# A minibinder along the strands of an Asp23/Gls24 family protein

The binder covered a long surface of an Asp23/Gls24 family envelope stress response protein, made up of exposed strand edges, the side of a helix and nearby loops. Backbone hydrogen bonds and mostly nonpolar side-chain contacts held the 84-residue starting design against it. All structures and effects described here came from computation, not from experiment.

Target sequence: MSAKVTNQYGNIEIDNQVIAQVVYRAAMESYGLVGLAYKSKGIVELLKGENATKGVRVEEVEEDAIAIELYVIIQYGTNISTVANNIIDRVKYVVEKMTGVRVTRIDINVQGIRVK

Starting binder: SNYDIKVEVEIKGTKLIITLESGKKVVYELPPALFDEDGDIKDIDILIFFDRDENGDLIIRIEYVFKKGDEDKLIFLKEISVNQ

A model of the two together, with the target as the first chain:
């Protein structure tokens, strides 16, 4: 699946997996985010390494617009709403700046808490 | 943009206290072996995951992760089903 950017030279398609990588890297800059989560075979897991982008869902809303869902593990003792809002702000800014694709919605789904 | 916070988590003494959106509290006694002589959690991670079953009931899964050598090692898994 891909998002499209139209300019004077035509359409440019950006793979949703590339967008997911940008999202993941931007999100991990936020204090209090431990990592992303994914439900595999009925079990939610904290993702590591090359699987980290599985915690990012990118939905094409319009030709040049996407919605993003993030599944996150938050550090115990942090303010969850502040962490979530910082992730939203950072991800929206970085994705729009780097890809030119509009981000219409970012949903943060808190899937767990890490203590220590 | 939006976020979804379903629960709040607190550790008080050896108790893990999870407060649901409804205000209901789930209390789970953490194994005493996880704590040192000063009452602090040893050098381990406690991972708490939130999920829902097909009826919409909250499932809380707790994993204890020890670091041994250069890998994390899962030691114990507890699952609590909560009818909200």
């Amino acid at each position: 699946m891909s998002a499209k950017v139209t300019n004077q030279y035509g359409n440019i398609e950006i793979d949703n997996q590339v967008i997911a990588q940008v999202v993941y890297r931007a999100a991990m800059e936020s204090y209090g985010l431990v990592g992303l989560a994914y439900k595999s075979k009925g079990i939610v897991e904290l993702l590591k390494g090359e699987n980290a982008t599985k915690g990012v869902r990118v939905e094409e809303v319009e030709e040049d617009a996407i919605a993003i869902e993030l599944y996150v593990i938050i550090q115990y003792g942090t303010n969850i709403s502040t962490v979530a809002n910082n992730i939203i702000d950072r991800v929206k800014y970085v994705v729009e700046k780097m890809t030119g694709v509009r981000v219409t919605r970012i949903d943060i789904n808190v899937q767990g808490i890490r203590v220590k | 943009s939006n976020y979804d916070i379903k629960v709040e988590v607190e550790i008080k003494g050896t108790k893990l206290i999870i407060t649901l959106e409804s205000g209901k509290k789930v209390v789970y006694e953490l194994p005493p072996a996880l704590f040192d002589e000063d009452g602090d959690i040893k050098d381990i991670d406690i991972l708490i995951f939130f999920d829902r079953d097909e009826n919409g009931d909250l499932i809380i899964r707790i994993e204890y992760v020890f670091k041994k050598g250069d890998e994390d090692k899962l030691i114990f898994l507890k699952e609590i089903s909560v009818n909200q």

Each variant was built on the best design so far, called the reference, and compared with it. All changes were in the binder, and residues belonging to the target are identified as such.

## The paired strands and their neighbours

The first variant was Tyr3Trp/Ile11Val/Ile48Gln. Tyr3, in the binder's first strand, lay against target Ser81, Ala84 and Ile108. Ile11 touched target Val115 and made a backbone hydrogen bond to target Tyr76, while Ile48 paired its backbone with target Ile113. The variant was predicted to destabilize the complex severely. No reliable pose emerged, so crowding by tryptophan and poor burial of glutamine remained only possibilities.

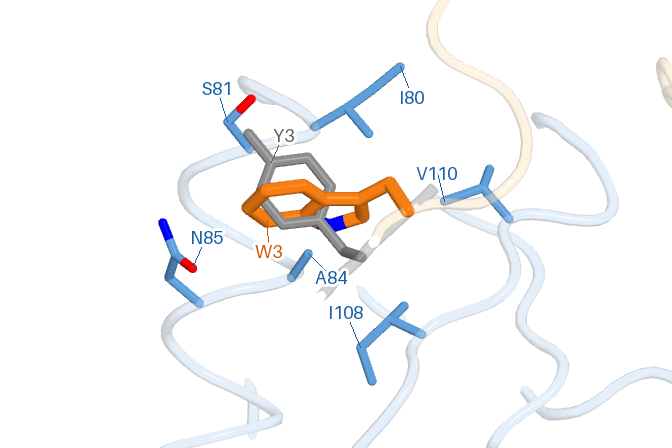
Tyr3Trp near target Ser81, Ala84 and Ile108, with the old side chain gray, the new one orange and target residues blue. Throughout, dashed lines are the polar contacts of just the one model drawn; some don't hold up in repeat predictions, and the text doesn't count them.

Ile11Val/Asp45Thr/Arg61Gln again shortened Ile11, beside target Val115. Asp45 had only grazed target Arg114, Val115 and Lys116, and Arg61 had hydrogen-bonded to the backbone of target Val44. Affinity was expected to fall. Val11 leaned on target Tyr76 instead of Val115 and Thr45 met target Arg114, but Gln61 found no steady partner. Losing arginine's reach, or an acid near two basic residues, may have been costly.

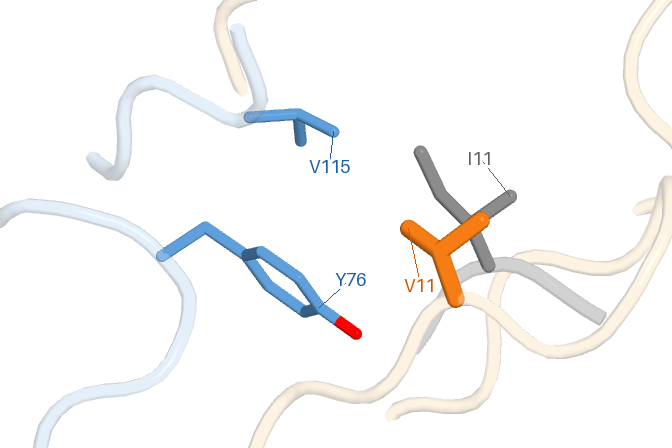
Ile11Val beside target Tyr76 and Val115.

Tyr3Phe/Leu47Ser/Phe50Ile altered Tyr3 at the target helix, Leu47 against target Arg114, and Phe50, which covered target Gln111, Gly112 and Ile113 and paired with the Gln111 backbone. These changes were predicted to destabilize the complex, and the binder could not be placed with confidence. Each made a contacting side chain smaller, so the fit may have loosened in several places.

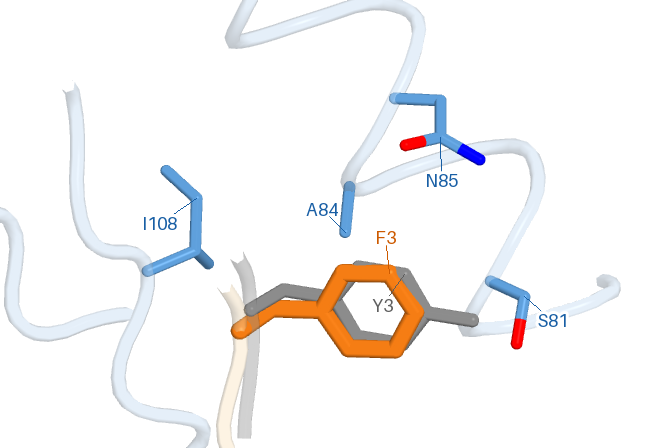
Tyr3Phe among target Ser81, Ala84, Asn85 and Ile108.

In Asp4Tyr/Ile11Ala/Lys42Gln, the original Asp4 had paired its backbone with target Ile108 and Val110, Ile11 had touched target Val115, and Lys42 had brushed target Lys116. The combination was expected to reduce affinity. Tyr4 rested on target Asp107 but kept only the Ile108 pairing, Ala11 no longer reached Val115, and Gln42 had no lasting contact. Binder Ser1 also let go, suggesting that the first strand had frayed.

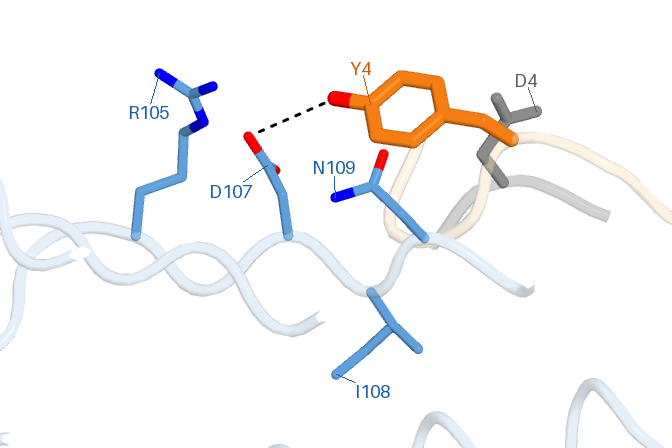
Asp4Tyr near target Asp107, Ile108 and Asn109.

Leu47Lys/Ile48Thr/Phe49Tyr changed consecutive residues of the fifth strand. Leu47 had lain on target Arg114, Ile48 had paired with target Ile113, and Phe49 had nestled against target Val44, Glu45 and Ile73. A large loss of affinity was predicted, with no trustworthy pose. All three replacements were more polar, which plausibly ill suited a strand lying on largely nonpolar surface.

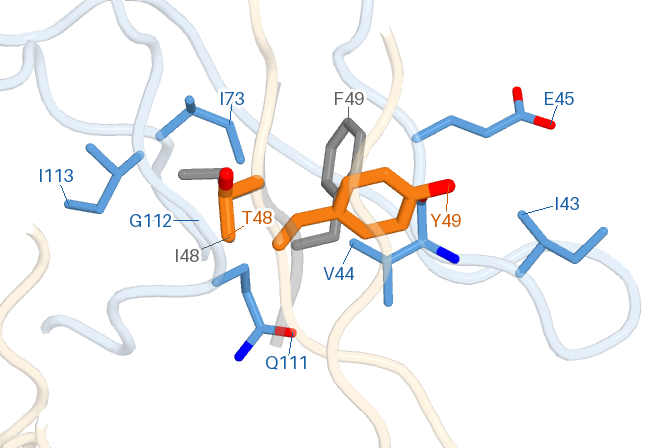
Phe49Tyr and Ile48Thr, laid onto the earlier design's pose, near target Val44, Glu45, Ile73 and Ile113.

Asp4Glu/Glu10Asp/Ile11Lys involved Asp4 in the strand pairing, Glu10 at the fringe of target Tyr76, and Ile11 between target Tyr76 and Val115. The variant was predicted to destabilize the complex. None of the new residues held a steady contact, and binder Val9 took over the backbone bond to Tyr76. The binder appeared to have shifted, perhaps because lysine fitted poorly in a nonpolar site.

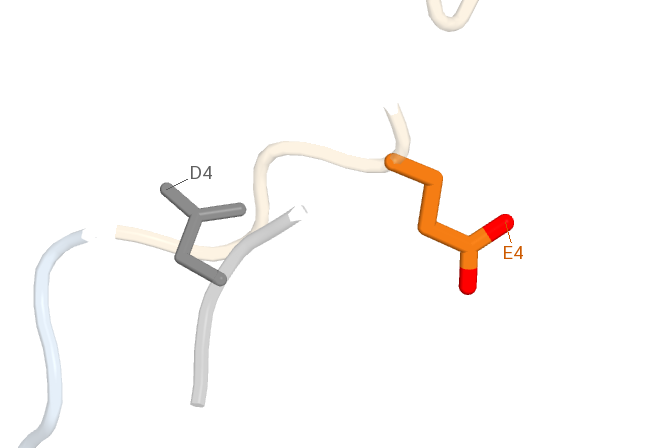
Asp4Glu, with the old binder laid onto the new pose and no target residue close enough to be drawn.

## Around target Tyr76 and the target's C-terminal end

Val9Thr was a single change in the second strand, where valine sat against target Tyr76 and Ile113. It was expected to reduce affinity, and its pose was uncertain. Threonine has nearly valine's shape but replaces a methyl group with a hydroxyl, so the likely problem was a polar group in a greasy contact.

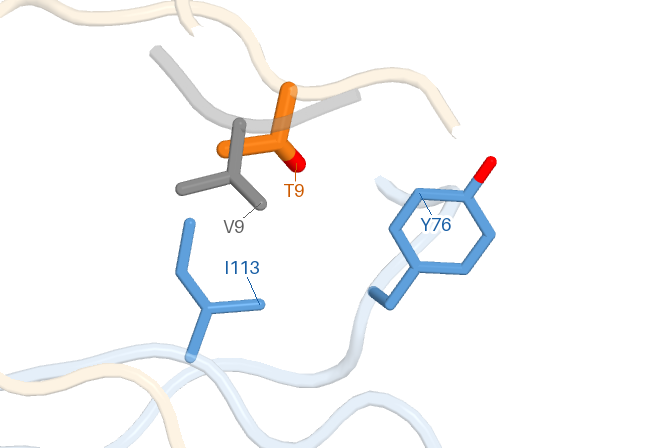
Val9Thr beside target Tyr76 and Ile113.

Ile11Val, now alone, removed one carbon from the residue touching target Val115. Predicted affinity was essentially unchanged. Valine kept the backbone bond to target Tyr76 and contacted both Tyr76 and Val115. Either branched side chain seemed adequate, which pointed to the accompanying changes as the trouble in the first two variants.

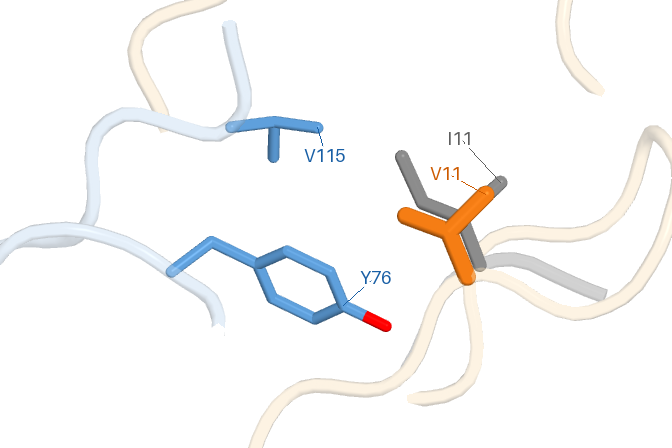
Ile11Val with target Tyr76 and Val115.

Ile41Leu concerned a loop residue whose backbone had hydrogen-bonded to target Lys116. The complex was predicted to be about as stable as before. Leucine lay against Lys116 without that bond, apparently an even trade.

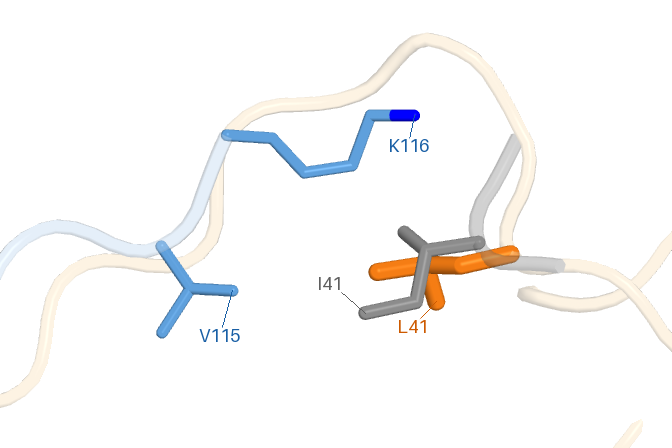
Ile41Leu near target Val115 and Lys116.

Asn2Leu/Lys42Trp/Ile46Leu replaced Asn2, paired with target Ile106 and Ile108; Lys42, at the edge of target Lys116; and Ile46, which both paired with and rested on target Val115. No appreciable effect on affinity was expected. Both pairings survived, Leu46 still covered Val115, and Trp42 hardly engaged Lys116. Backbone bonds can outlast a side-chain swap, which probably explained the tolerance.

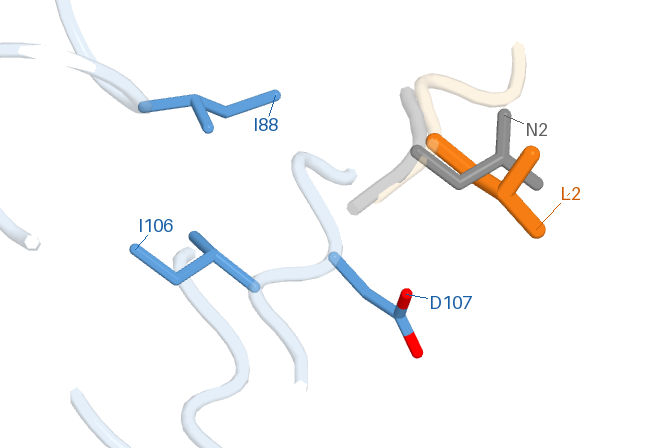
Asn2Leu near target Ile88, Ile106 and Asp107.

## The binder's N-terminus and the target helix

Ser1Asp/Ile11Phe/Phe50Arg began at the binder's tip, where Ser1 touched target Ile88 and hydrogen-bonded to the backbone of target Ile106. Ile11 had contacted target Val115, and Phe50 had covered target Gln111 to Ile113. The variant was predicted to destabilize the complex. Asp1 kept the hydrogen bond and Phe11 reached target Tyr76 and Val115, but Arg50 lost both its pairing and its packing. Binder Asp51 and Arg61 also left target Val44, making the missing ring at position 50 the leading suspect.

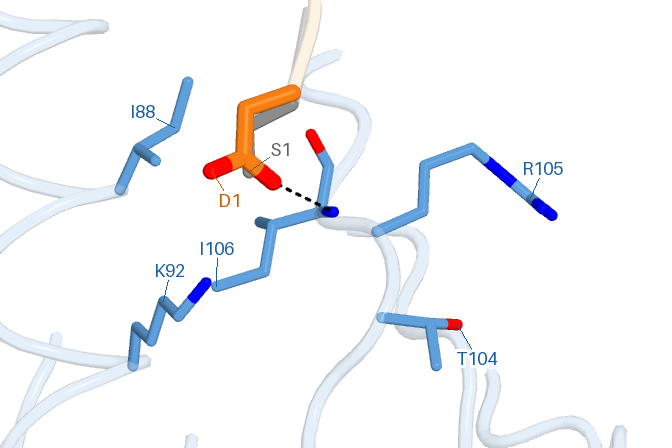
Ser1Asp near target Ile88, Arg105 and Ile106.

Asn2Gly/Asp4His/Tyr64Ala changed two residues paired with the target strand from Ile106 to Val110, plus Tyr64, which had no steady target contact. It was expected to enhance affinity and became the reference. Gly2 kept its pairing, His4 paired only with target Ile108, Ala64 stayed out of contact, and binder Asp45 settled against target Arg114. Removing an acid near target Asp107 might have helped, but Asp4Tyr had done that in a less favorable variant, and no single change could be credited.

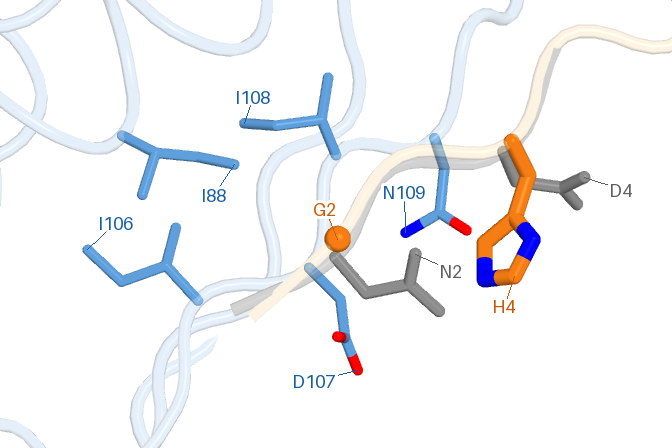
Asn2Gly and Asp4His along target Ile106, Asp107, Ile108 and Asn109.

Tyr3His/His4Tyr/Phe49Leu was built on this new reference, in which Tyr3 lay on the target helix, His4 paired with target Ile108, and Phe49 contacted target Val44, Glu45 and Ile73. Reduced affinity was predicted. Tyr4 took over the site at target Ser81 and Ala84 while His3 paired with Ile108, suggesting that the strand had slipped by one residue. Leu49 retained only Val44, so the smaller side chain may also have contributed.

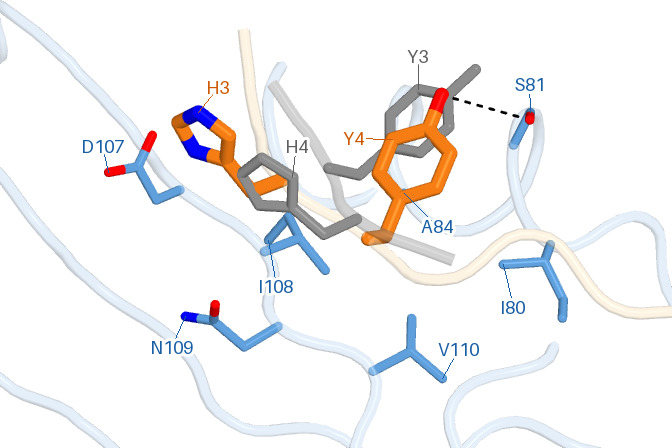
His4Tyr and Tyr3His near target Ile80, Ser81, Ala84 and Ile108.

## The fifth strand and the loops

Val9Ile/Glu10Arg/Leu47Lys altered Val9 against target Tyr76 and Ile113, Glu10 just beside that tyrosine, and Leu47 on target Arg114. It was predicted to destabilize the complex sharply. Ile9 kept only Ile113, Arg10 stayed peripheral, and Lys47 lay against Arg114. Binder Asp45 left that arginine, and the salt bridge from binder Asp72 to target Lys48 disappeared. Repulsion between Lys47 and Arg114 was a plausible cause, consistent with the earlier lysine variant, though never isolated.

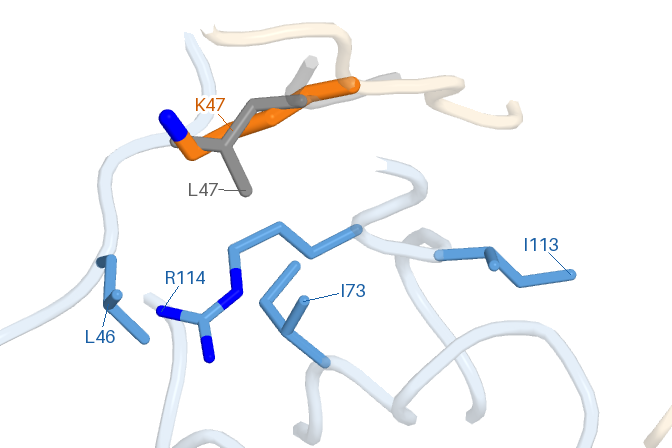
Leu47Lys among target Leu46, Ile73, Ile113 and Arg114.

Leu47Thr changed only the residue lying on target Arg114. Affinity was expected to stay about the same. Threonine merely skimmed target Ile73, Ile113 and Arg114, while binder Ile48 gained contact with target Val115. Leucine's bulk therefore seemed dispensable, and a small, neutral, strand-favoring residue sufficed.

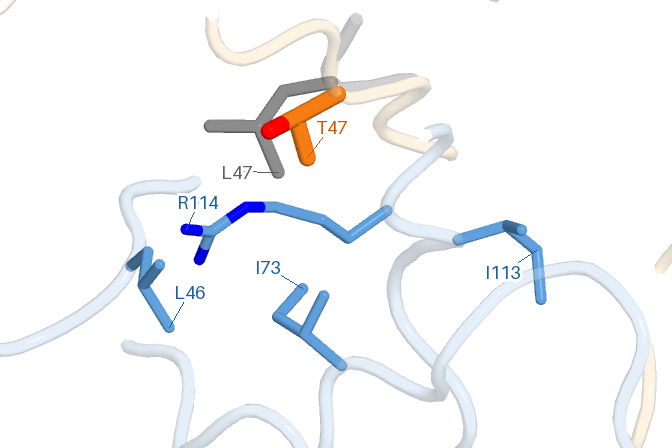
Leu47Thr near target Leu46, Ile73, Ile113 and Arg114.

Arg52Gly removed a fifth-strand side chain that had only brushed target Lys39. This change was predicted to stabilize the complex greatly and was carried into the reference. Gly52 remained marginal, while binder Tyr3 gained target Ile80 and binder Ile5 gained target Val110. The local contacts did not explain so large an effect. Relief of repulsion near Lys39, or a freer backbone, may have let the binder seat better.

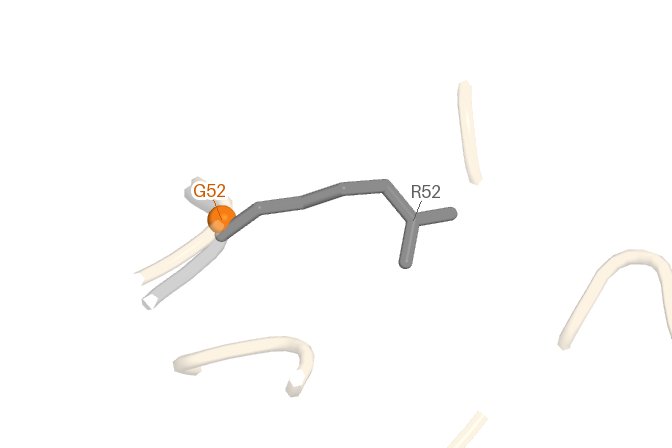
Arg52Gly, with no target residue close enough to be drawn.

Ile5Phe/Lys6Pro/Ile41Leu changed loop residues. In the reference, Ile5 touched target Val110, Lys6 had no steady partner, and Ile41 contacted and hydrogen-bonded to target Lys116. The variant was expected to enhance affinity and was kept. Phe5 spanned target Ile80, Val110 and Ile113, Pro6 made no lasting contact, and Leu41 moved onto target Val115. Since Ile41Leu alone had been neutral earlier, the gain probably came from the ring filling a nonpolar patch, proline stiffening the loop, or both.

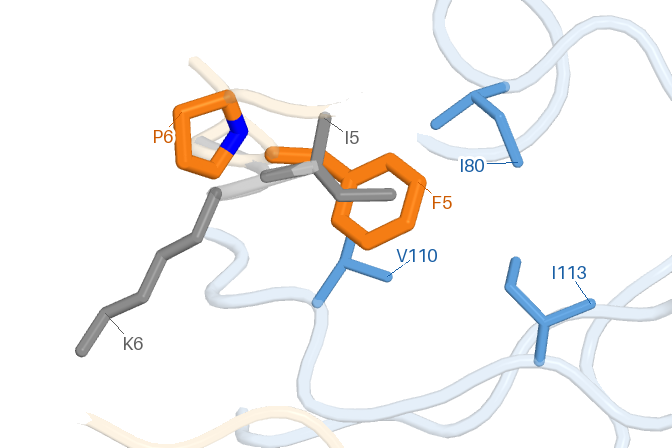
Ile5Phe and Lys6Pro, with target Ile80, Val110 and Ile113.

## What the target asked of a binder

That last variant was the best overall, carrying Asn2Gly/Asp4His/Ile5Phe/Lys6Pro/Ile41Leu/Arg52Gly/Tyr64Ala. Its interface was modelled with confidence, and it was expected to have much higher affinity than the starting design.

Final binder: SGYHFPVEVEIKGTKLIITLESGKKVVYELPPALFDEDGDLKDIDILIFFDGDENGDLIIRIEAVFKKGDEDKLIFLKEISVNQ

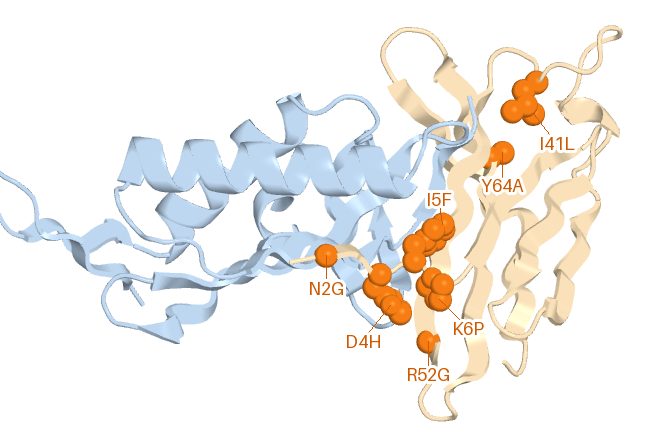
The whole final complex, with the target pale blue, the binder pale orange and side chains differing from the start shown as orange spheres.

The predictions favored two stretches of backbone pairing: binder positions 2 and 4 with target Ile106, Ile108 and Val110, and binder positions 46, 48 and 50 with target Val115, Ile113 and Gln111. Around these, the favored design placed aromatic rings, with Tyr3 on the target helix, Phe5 over target Ile80, Val110 and Ile113, Phe49 by target Val44 and Ile73, and Phe50 across target Gln111 and Gly112. Nonpolar side chains suited the target's Tyr76 and Val115, with valine at binder position 9, isoleucine or valine at 11, and isoleucine or leucine at 41 and 46.

At the rim, the final model paired binder Asp45, Asp51 and Asp72 with target Arg114, Lys39 and Lys48, and binder Arg61 bonded to the backbone of target Val44. The predictions favored glycine over arginine at position 52 and a neutral leucine or threonine at 47. They argued against a hydroxyl at position 9 and, less certainly because the changes came in groups, against polar residues at 48, loss of the rings at 49 and 50, and added positive charge beside target Arg114.